The target is carbon monoxide dehydrogenase from Paracoccaceae, and the chain used here may be just one domain of the protein.

Target sequence: MARVYAAPPAAVWAIAGEAVGAAGLDVVSVDQARGVVLAQHGPTLISYGEDVSVFIRPEGNGTRIEVVSLRAEAANVLATNWTDPIFEAFDARLG

The site is mostly a face of beta strands, with some adjoining loops. The target's V28, V36, L38, F55 and V68 offer nonpolar surface, its Q40, D51, S53, R57 and E66 offer hydrogen bonds and charges, and its Y48 and A72 sit in loops. The starting design is a 90-residue minibinder that meets this face mainly through its third, fourth and sixth strands.

Starting design: NEDAKDVTVSVENLANGRAKVTVTYRAKKPGLLAVRLAGRLKATDELFAANLLVPVKKALEETTAELPVSLKGDAKIELDDILAVAVKPR

A model of the two together, with the target as the first chain:
Amino acid sequence: MARVYAAPPAAVWAIAGEAVGAAGLDVVSVDQARGVVLAQHGPTLISYGEDVSVFIRPEGNGTRIEVVSLRAEAANVLATNWTDPIFEAFDARLG
Amino acid sequence: NEDAKDVTVSVENLANGRAKVTVTYRAKKPGLLAVRLAGRLKATDELFAANLLVPVKKALEETTAELPVSLKGDAKIELDDILAVAVKPR
Repeated sequence: MARVYAAPPAAVWAIAGEAVGAAGLDVVSVDQARGVVLAQHGPTLISYGEDVSVFIRPEGNGTRIEVVSLRAEAANVLATNWTDPIFEAFDARLG
Repeated sequence: NEDAKDVTVSVENLANGRAKVTVTYRAKKPGLLAVRLAGRLKATDELFAANLLVPVKKALEETTAELPVSLKGDAKIELDDILAVAVKPR
């Protein structure tokens, strides 16, 4: 799932960790050089959690943000869709 | 890394767009760690992500995880394209 924002990459990187955290995830790493924010949502009563990667790169004069979500491998459980909360958090800060 | 030390990563590119990424690490505590990959190929702009949950019996014991990655065509992973971590699931 991808969205393109008018904000330049520097502005997006300045708030990327905060936005992902505000979406309800634990931020693991903010790696601007590789263009990725790693996050996770830990074990709950019904899952081993989700692994979320947020990819950020320049696109034109703006910024492309792509979200990839994977379930933790050792469990066969329902996965939460994190794309909407993440994009809502970026919208709130970049909009 | 807060949950592991001595994290090293290597890549073996295989035929037909397959690769094997190996992550070696020492967990700070016994228990379950998530070994995670994320990356984007500069040449093709293709995204990849992978994970594996690994039980660790003993703190600071060297542990190796192998994660297969499938890419389009004859694409190859460069080590500089990869972010790899070993972290406690949250």

Every structure and every effect on binding described here is computed, not measured. Each design is made by editing the binder in the best design so far, and is compared with it.

The first design changes L to Q at position 47 and R to P at position 90, giving a large loss in predicted affinity. In the starting binder, L47 on strand 4 rests against the target's F55 and E66, and loop residue R90 against its D26 and Q40. Glutamine makes the first contact polar and proline shortens the second. The variant cannot be placed reliably, and either edit could be responsible.

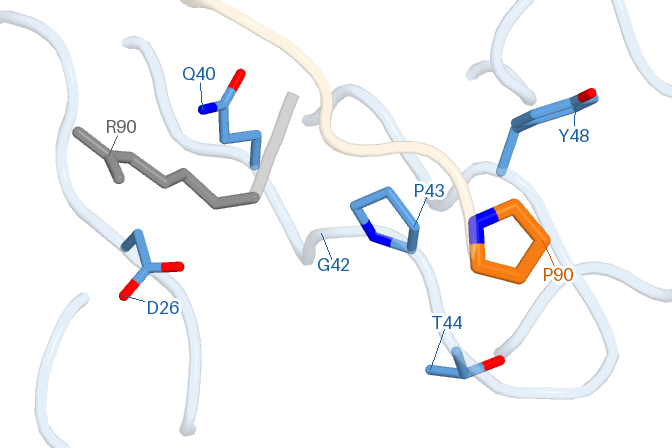
R to P at position 90, overlaid on the earlier pose near target D26, Q40 and P43, with the old side chain gray, the new one orange and target residues blue. Here and below, any dashes link polar atoms that lie close in one sampled model; some don't hold up in repeat predictions, and the text doesn't count them.

With R to L at position 36, the binder is predicted to bind much less tightly. Its R36, on strand 3, forms a salt bridge with the target's D51 and hydrogen bonds to the backbone of A39 and V52. Leucine can make none of these, but without a dependable model of the new complex, we cannot say that this is the cause.

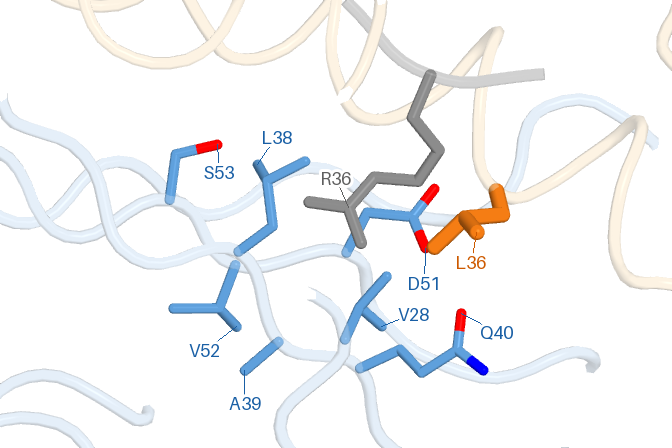
R to L at position 36, overlaid on the earlier pose near target A39, D51 and V52.

Changing N to G at position 16 and N to T at position 51 seems to leave predicted affinity higher. Loop position 16 has no lasting target contact either way. On strand 4, threonine keeps asparagine's hydrogen bond and packing with the target's D51 but drops a bond to the R71 backbone, while the binder's R36 gains contact with target L38. Threonine favors strands, which may help, though the edits are not tested apart. Both are carried forward.

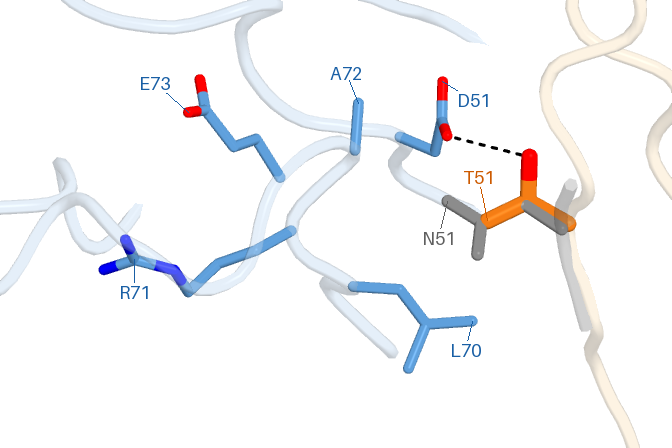
N to T at position 51, with target D51, L70, R71 and A72.

If D to S at position 45 and L to Q at position 83 go in, the best design so far remains the better predicted binder. On strand 4, serine gives up a salt bridge with the target's R57 and only grazes it. On strand 6, glutamine lies against target R34 and V36, where leucine covered V36 and L38. A new salt bridge from binder R90 to target D51 apparently does not compensate.

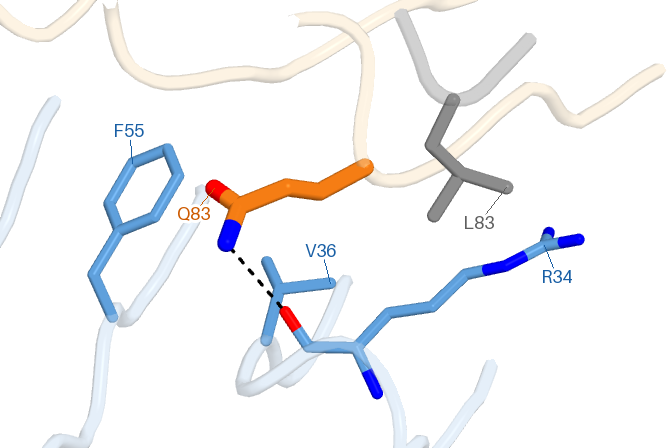
L to Q at position 83, with the old binder overlaid on the new pose, near target R34, V36 and F55.

For the binder carrying L to I at position 53 and L to F at position 79, predicted association is less favorable. Its L53, on strand 4, reaches the target's Y48 and A72, whereas isoleucine, which branches closer to the backbone, only brushes A72. Loop position 79 has no regular target contact before or after, so the lost packing is the likelier explanation.

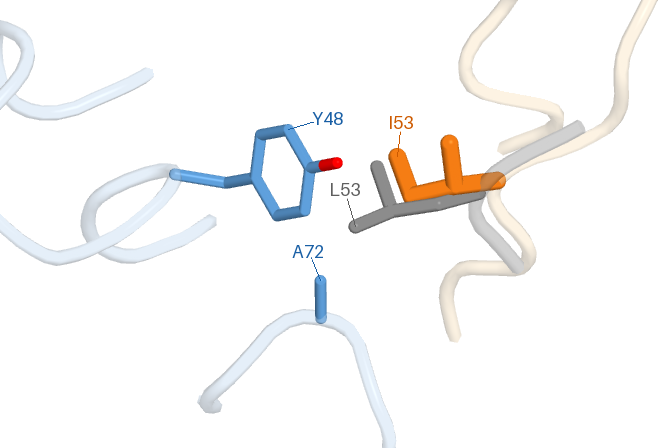
L to I at position 53, beside target Y48 and A72.

The design with R to E at position 40 and L to H at position 83 is modelled as a far weaker binder. Its pose is uncertain. Binder R40, on strand 3, lies near the target's like-charged R57 but also forms a salt bridge with E66, so reversing the charge could simply move the repulsion. Histidine, meanwhile, brings polarity to the target's V36 and L38.

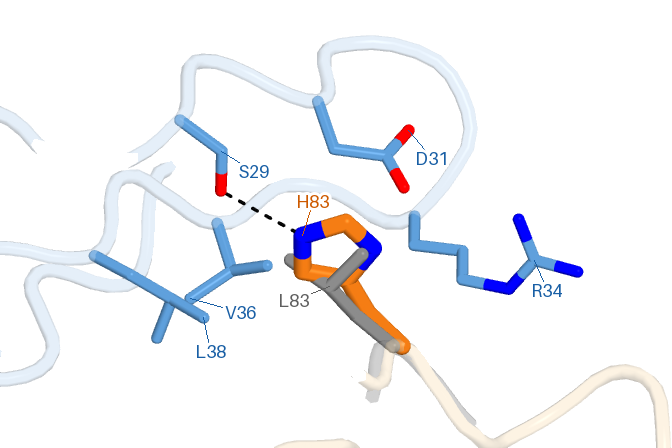
L to H at position 83, near target R34, V36 and L38.

Combining R to M at position 36 with A to L at position 38 produces a steep drop in predicted affinity. No trustworthy pose emerges. Methionine lacks arginine's polar contacts around the target's D51. Binder A38, on strand 3, already touches target F55 with just a methyl group, so leucine may be too bulky.

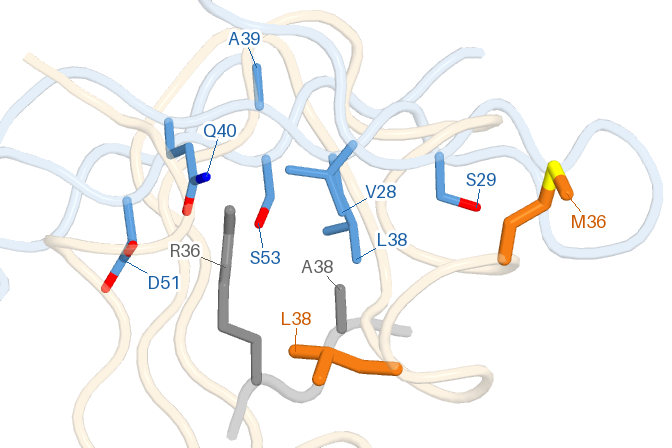
R to M at position 36 and A to L at position 38, overlaid on the earlier pose near target L38, D51 and S53.

The variant with only L to E at position 47 is expected to bind much less tightly. It has no reliable pose, but this time one edit is accountable. Leucine covers the target's F55 and lies against E66. A carboxylate there would plausibly be a poor partner for the ring and repel the neighboring acid.

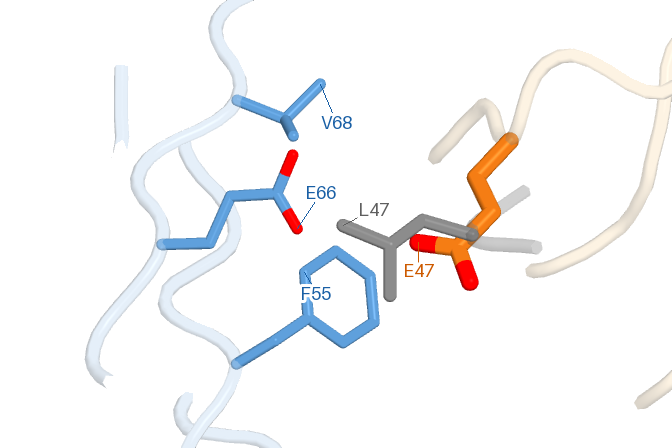
L to E at position 47, with target F55, E66 and V68.

Together, A to G at position 38 and L to I at position 53 leave predicted affinity far lower. The complex cannot be modelled with confidence. The isoleucine edit featured in a smaller loss earlier, which casts suspicion on glycine: it removes the methyl that meets the target's F55 and may loosen the strand.

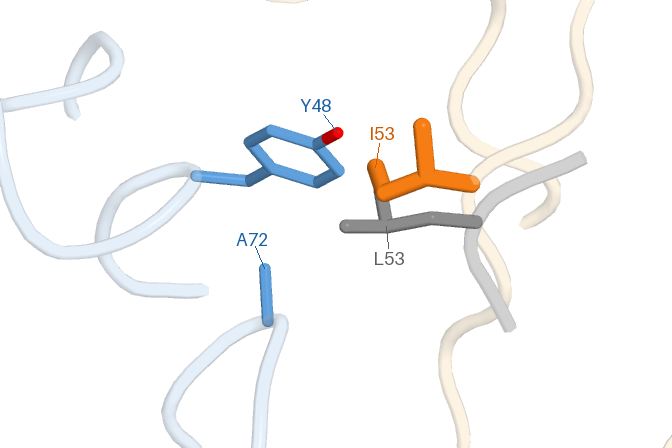
L to I at position 53 in this design, with target Y48 and A72.

If R to L at position 36 is repeated, now with G16 and T51 in the binder, the best design so far stays well ahead in predicted binding. Arginine's contacts with the target's L38, A39, D51 and V52 again give way to an unsettled pose, so the result holds in both backgrounds.

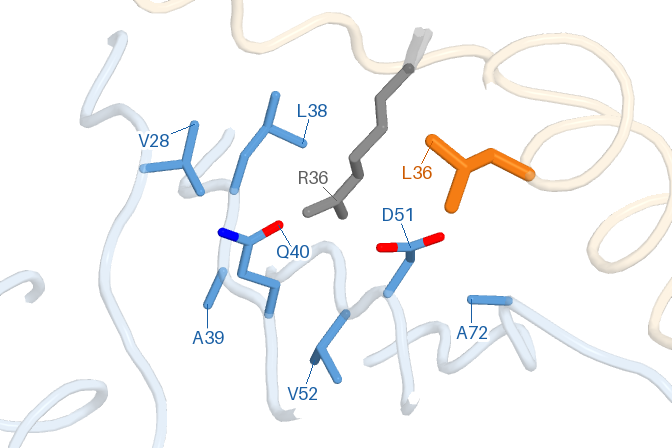
R to L at position 36, overlaid on the earlier pose near target L38, A39, D51 and V52.

With L to M at position 33 and R to I at position 36, predicted association is more favorable. Position 33, on strand 3, stays clear of the target. Isoleucine keeps the packing against target L38 and D51 without arginine's salt bridge or hydrogen bonds, so those are dispensable here. Binder L47 gains contact with target V68, and binder L83 trades L38 for R34 and F55, while backbone bonds to R34 disappear. The contacts do not explain why isoleucine fares so differently from leucine; its preference for strands or the accompanying methionine could matter. Both edits are kept.

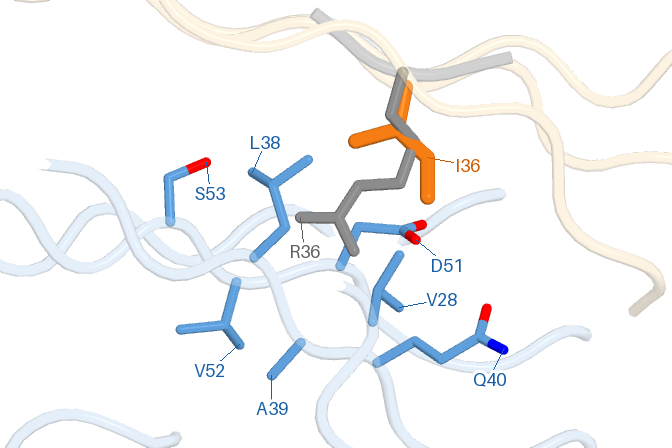
R to I at position 36, with target L38, Q40 and D51.

The design with F to V at position 48 is modelled as a weaker binder. Either side chain, on strand 4, scarcely reaches the target's F55. However, binder L47 loses target V68, and binder L83 slips from R34 and F55 back to L38. The phenylalanine may therefore act indirectly, by holding other residues in position.

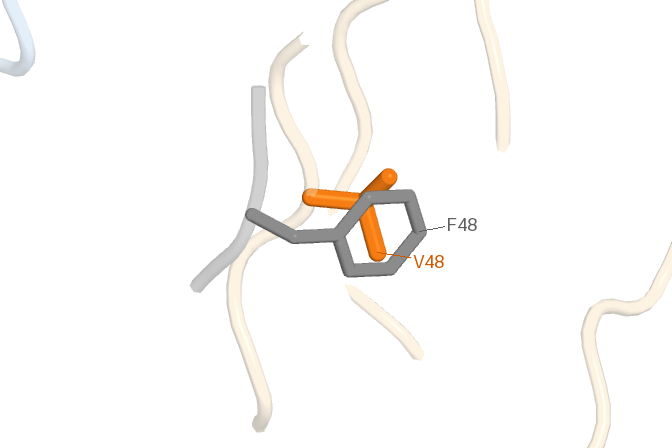
F to V at position 48, with no target residue near enough to draw.

Changing A to Q at position 34 and A to Y at position 86 brings a loss in predicted affinity. Glutamine, on strand 3, adds hydrogen bonds to the target's Q40 and D51. Tyrosine, on strand 6, presses against V28, S29 and L38, where alanine had little contact. Binder R90 rearranges and binder L83 loses target R34, but the contacts offer no clear explanation. Adding contacts does not guarantee a better design.

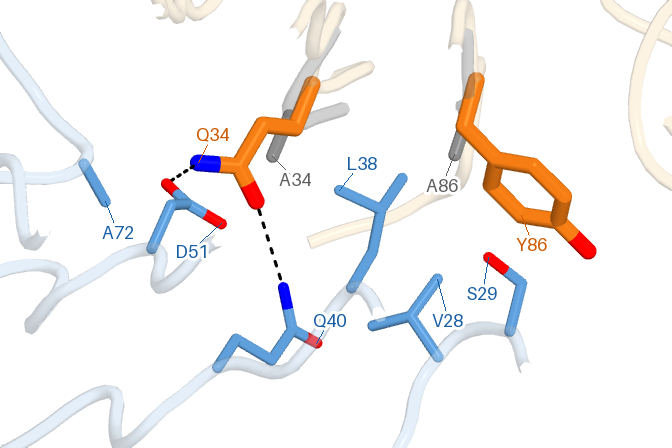
A to Y at position 86 and A to Q at position 34, with target V28, S29, L38, Q40 and D51.

The variant with I to H at position 36 is predicted to bind more tightly. Histidine keeps the packing on the target's L38 and D51, extends it to V52 and makes a hydrogen bond to S53. Binder A49 takes over target V68 from L47, while binder T51 and A84 reach target L70 and V36. A compact ring that both packs and bonds seems to suit this partly polar spot, and the edit is carried forward.

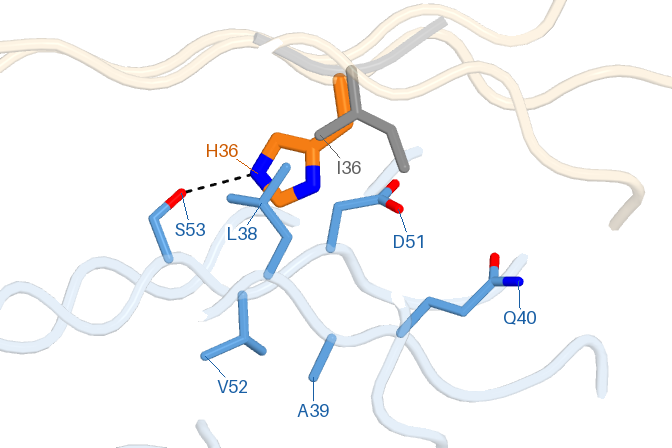
I to H at position 36, with target L38, D51, V52 and S53.

Making A to E at position 38 and L to I at position 83 leaves predicted affinity much lower. Both original residues touch the target's F55, and L83 also covers V36. The variant's pose is unreliable, but crowding a charge against the ring and reshaping the leucine are both plausible causes.

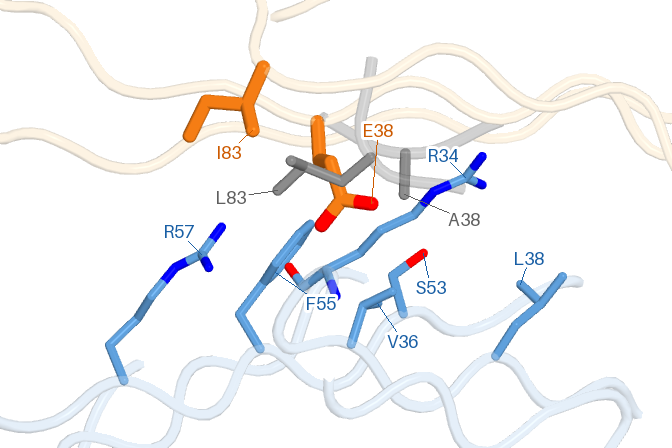
A to E at position 38 and L to I at position 83, with target V36, F55 and R57.

If L to M at position 47 and L to F at position 83 are introduced, the best design so far remains the far stronger predicted binder. No convincing pose is found. Both leucines touch the target's F55 and both replacements are hydrophobic, which suggests that shape matters at one position or both.

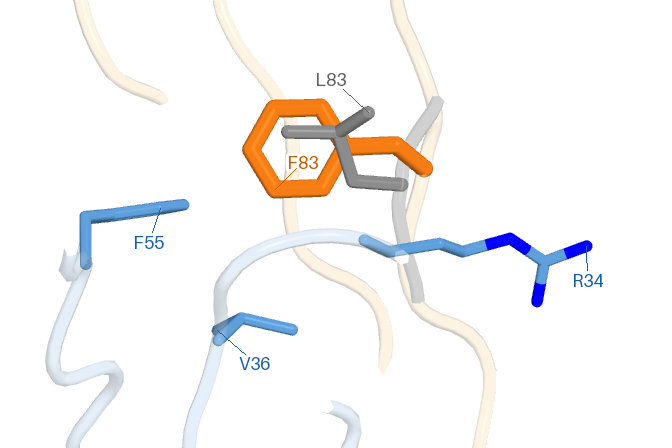
L to F at position 83, near target R34, V36 and F55.

For the binder with F to L at position 48 and L to H at position 53, predicted association is less favorable. Position 48 still only skims the target's F55. Histidine keeps contact with target A72 and gains a hydrogen bond to D51, but leaves Y48. Binder L83 also loses target F55, and binder P89 and R90 lose their bonds to Q40. These losses may outweigh the new bonding.

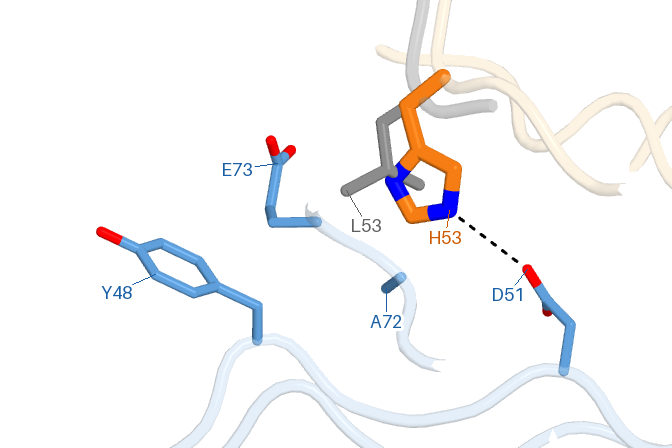
L to H at position 53, with target Y48, D51 and A72.

The design with D to R at position 45 and R to E at position 90 is modelled as a much weaker binder. It has no dependable pose. Binder D45 pairs with the target's R57, and binder R90 with its D51, so each reversal probably puts like charges together. R90 also supplies hydrogen bonds to target Q40 and the backbone of Y48 and E50.

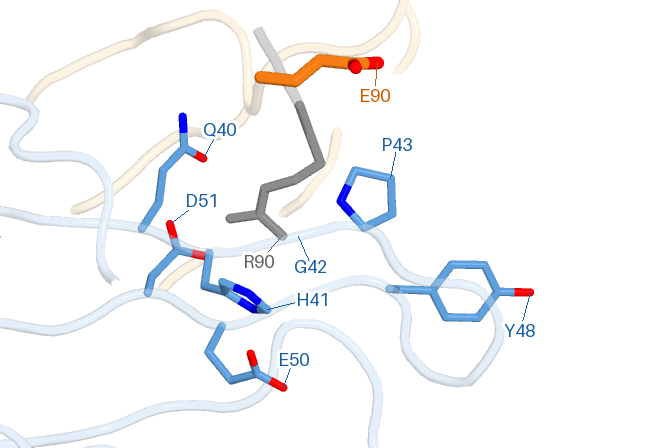
R to E at position 90, overlaid on the earlier pose near target Q40, Y48, E50 and D51.

Changing A to V at position 38 and L to K at position 47 gives a large loss in predicted affinity. The variant cannot be positioned with confidence. Lysine could in principle pair with the target's E66, but it replaces a leucine that covers F55, and valine adds bulk against the same ring. Their effects cannot be separated.

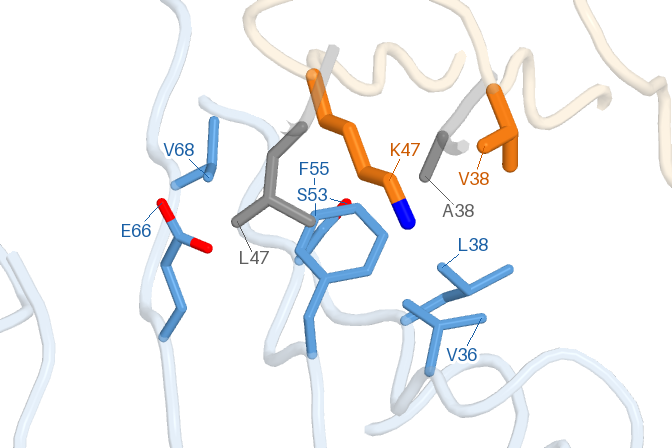
L to K at position 47 and A to V at position 38, with target F55, E66 and V68.

The best design overall is the one that introduced H36. Relative to the start, it carries N to G at position 16, L to M at position 33, R to H at position 36 and N to T at position 51. Its predicted binding is far better, and its interface is modelled with confidence.

Final design: NEDAKDVTVSVENLAGGRAKVTVTYRAKKPGLMAVHLAGRLKATDELFAATLLVPVKKALEETTAELPVSLKGDAKIELDDILAVAVKPR

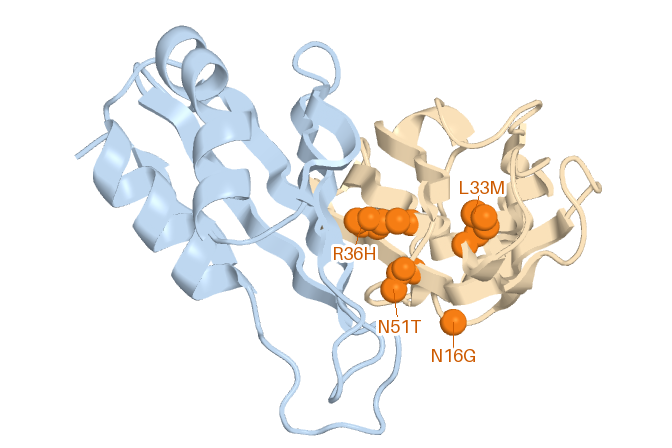
The final complex, with the target pale blue, the binder pale orange and side chains that differ from the start as orange spheres.

The predictions favor a close nonpolar fit around the target's F55, made by alanine at binder position 38 and leucines at 47 and 83. Every design altering one of these does worse, although only position 47 is tested alone. They also favor leucine at 53 against target Y48 and A72, and phenylalanine at 48, apparently as support.

At binder position 36, the predictions prefer histidine, which packs near target L38 and D51 and bonds to S53; leucine does poorly there. Threonine at 51 supplies a compact hydrogen-bonding partner for target D51. The favored charges pair binder R40 with target E66, D45 with R57, and R90 with D51. On this evidence, avoid reversing those charges, placing charge or extra bulk against F55, or trading well-fitted packing for an additional hydrogen bond.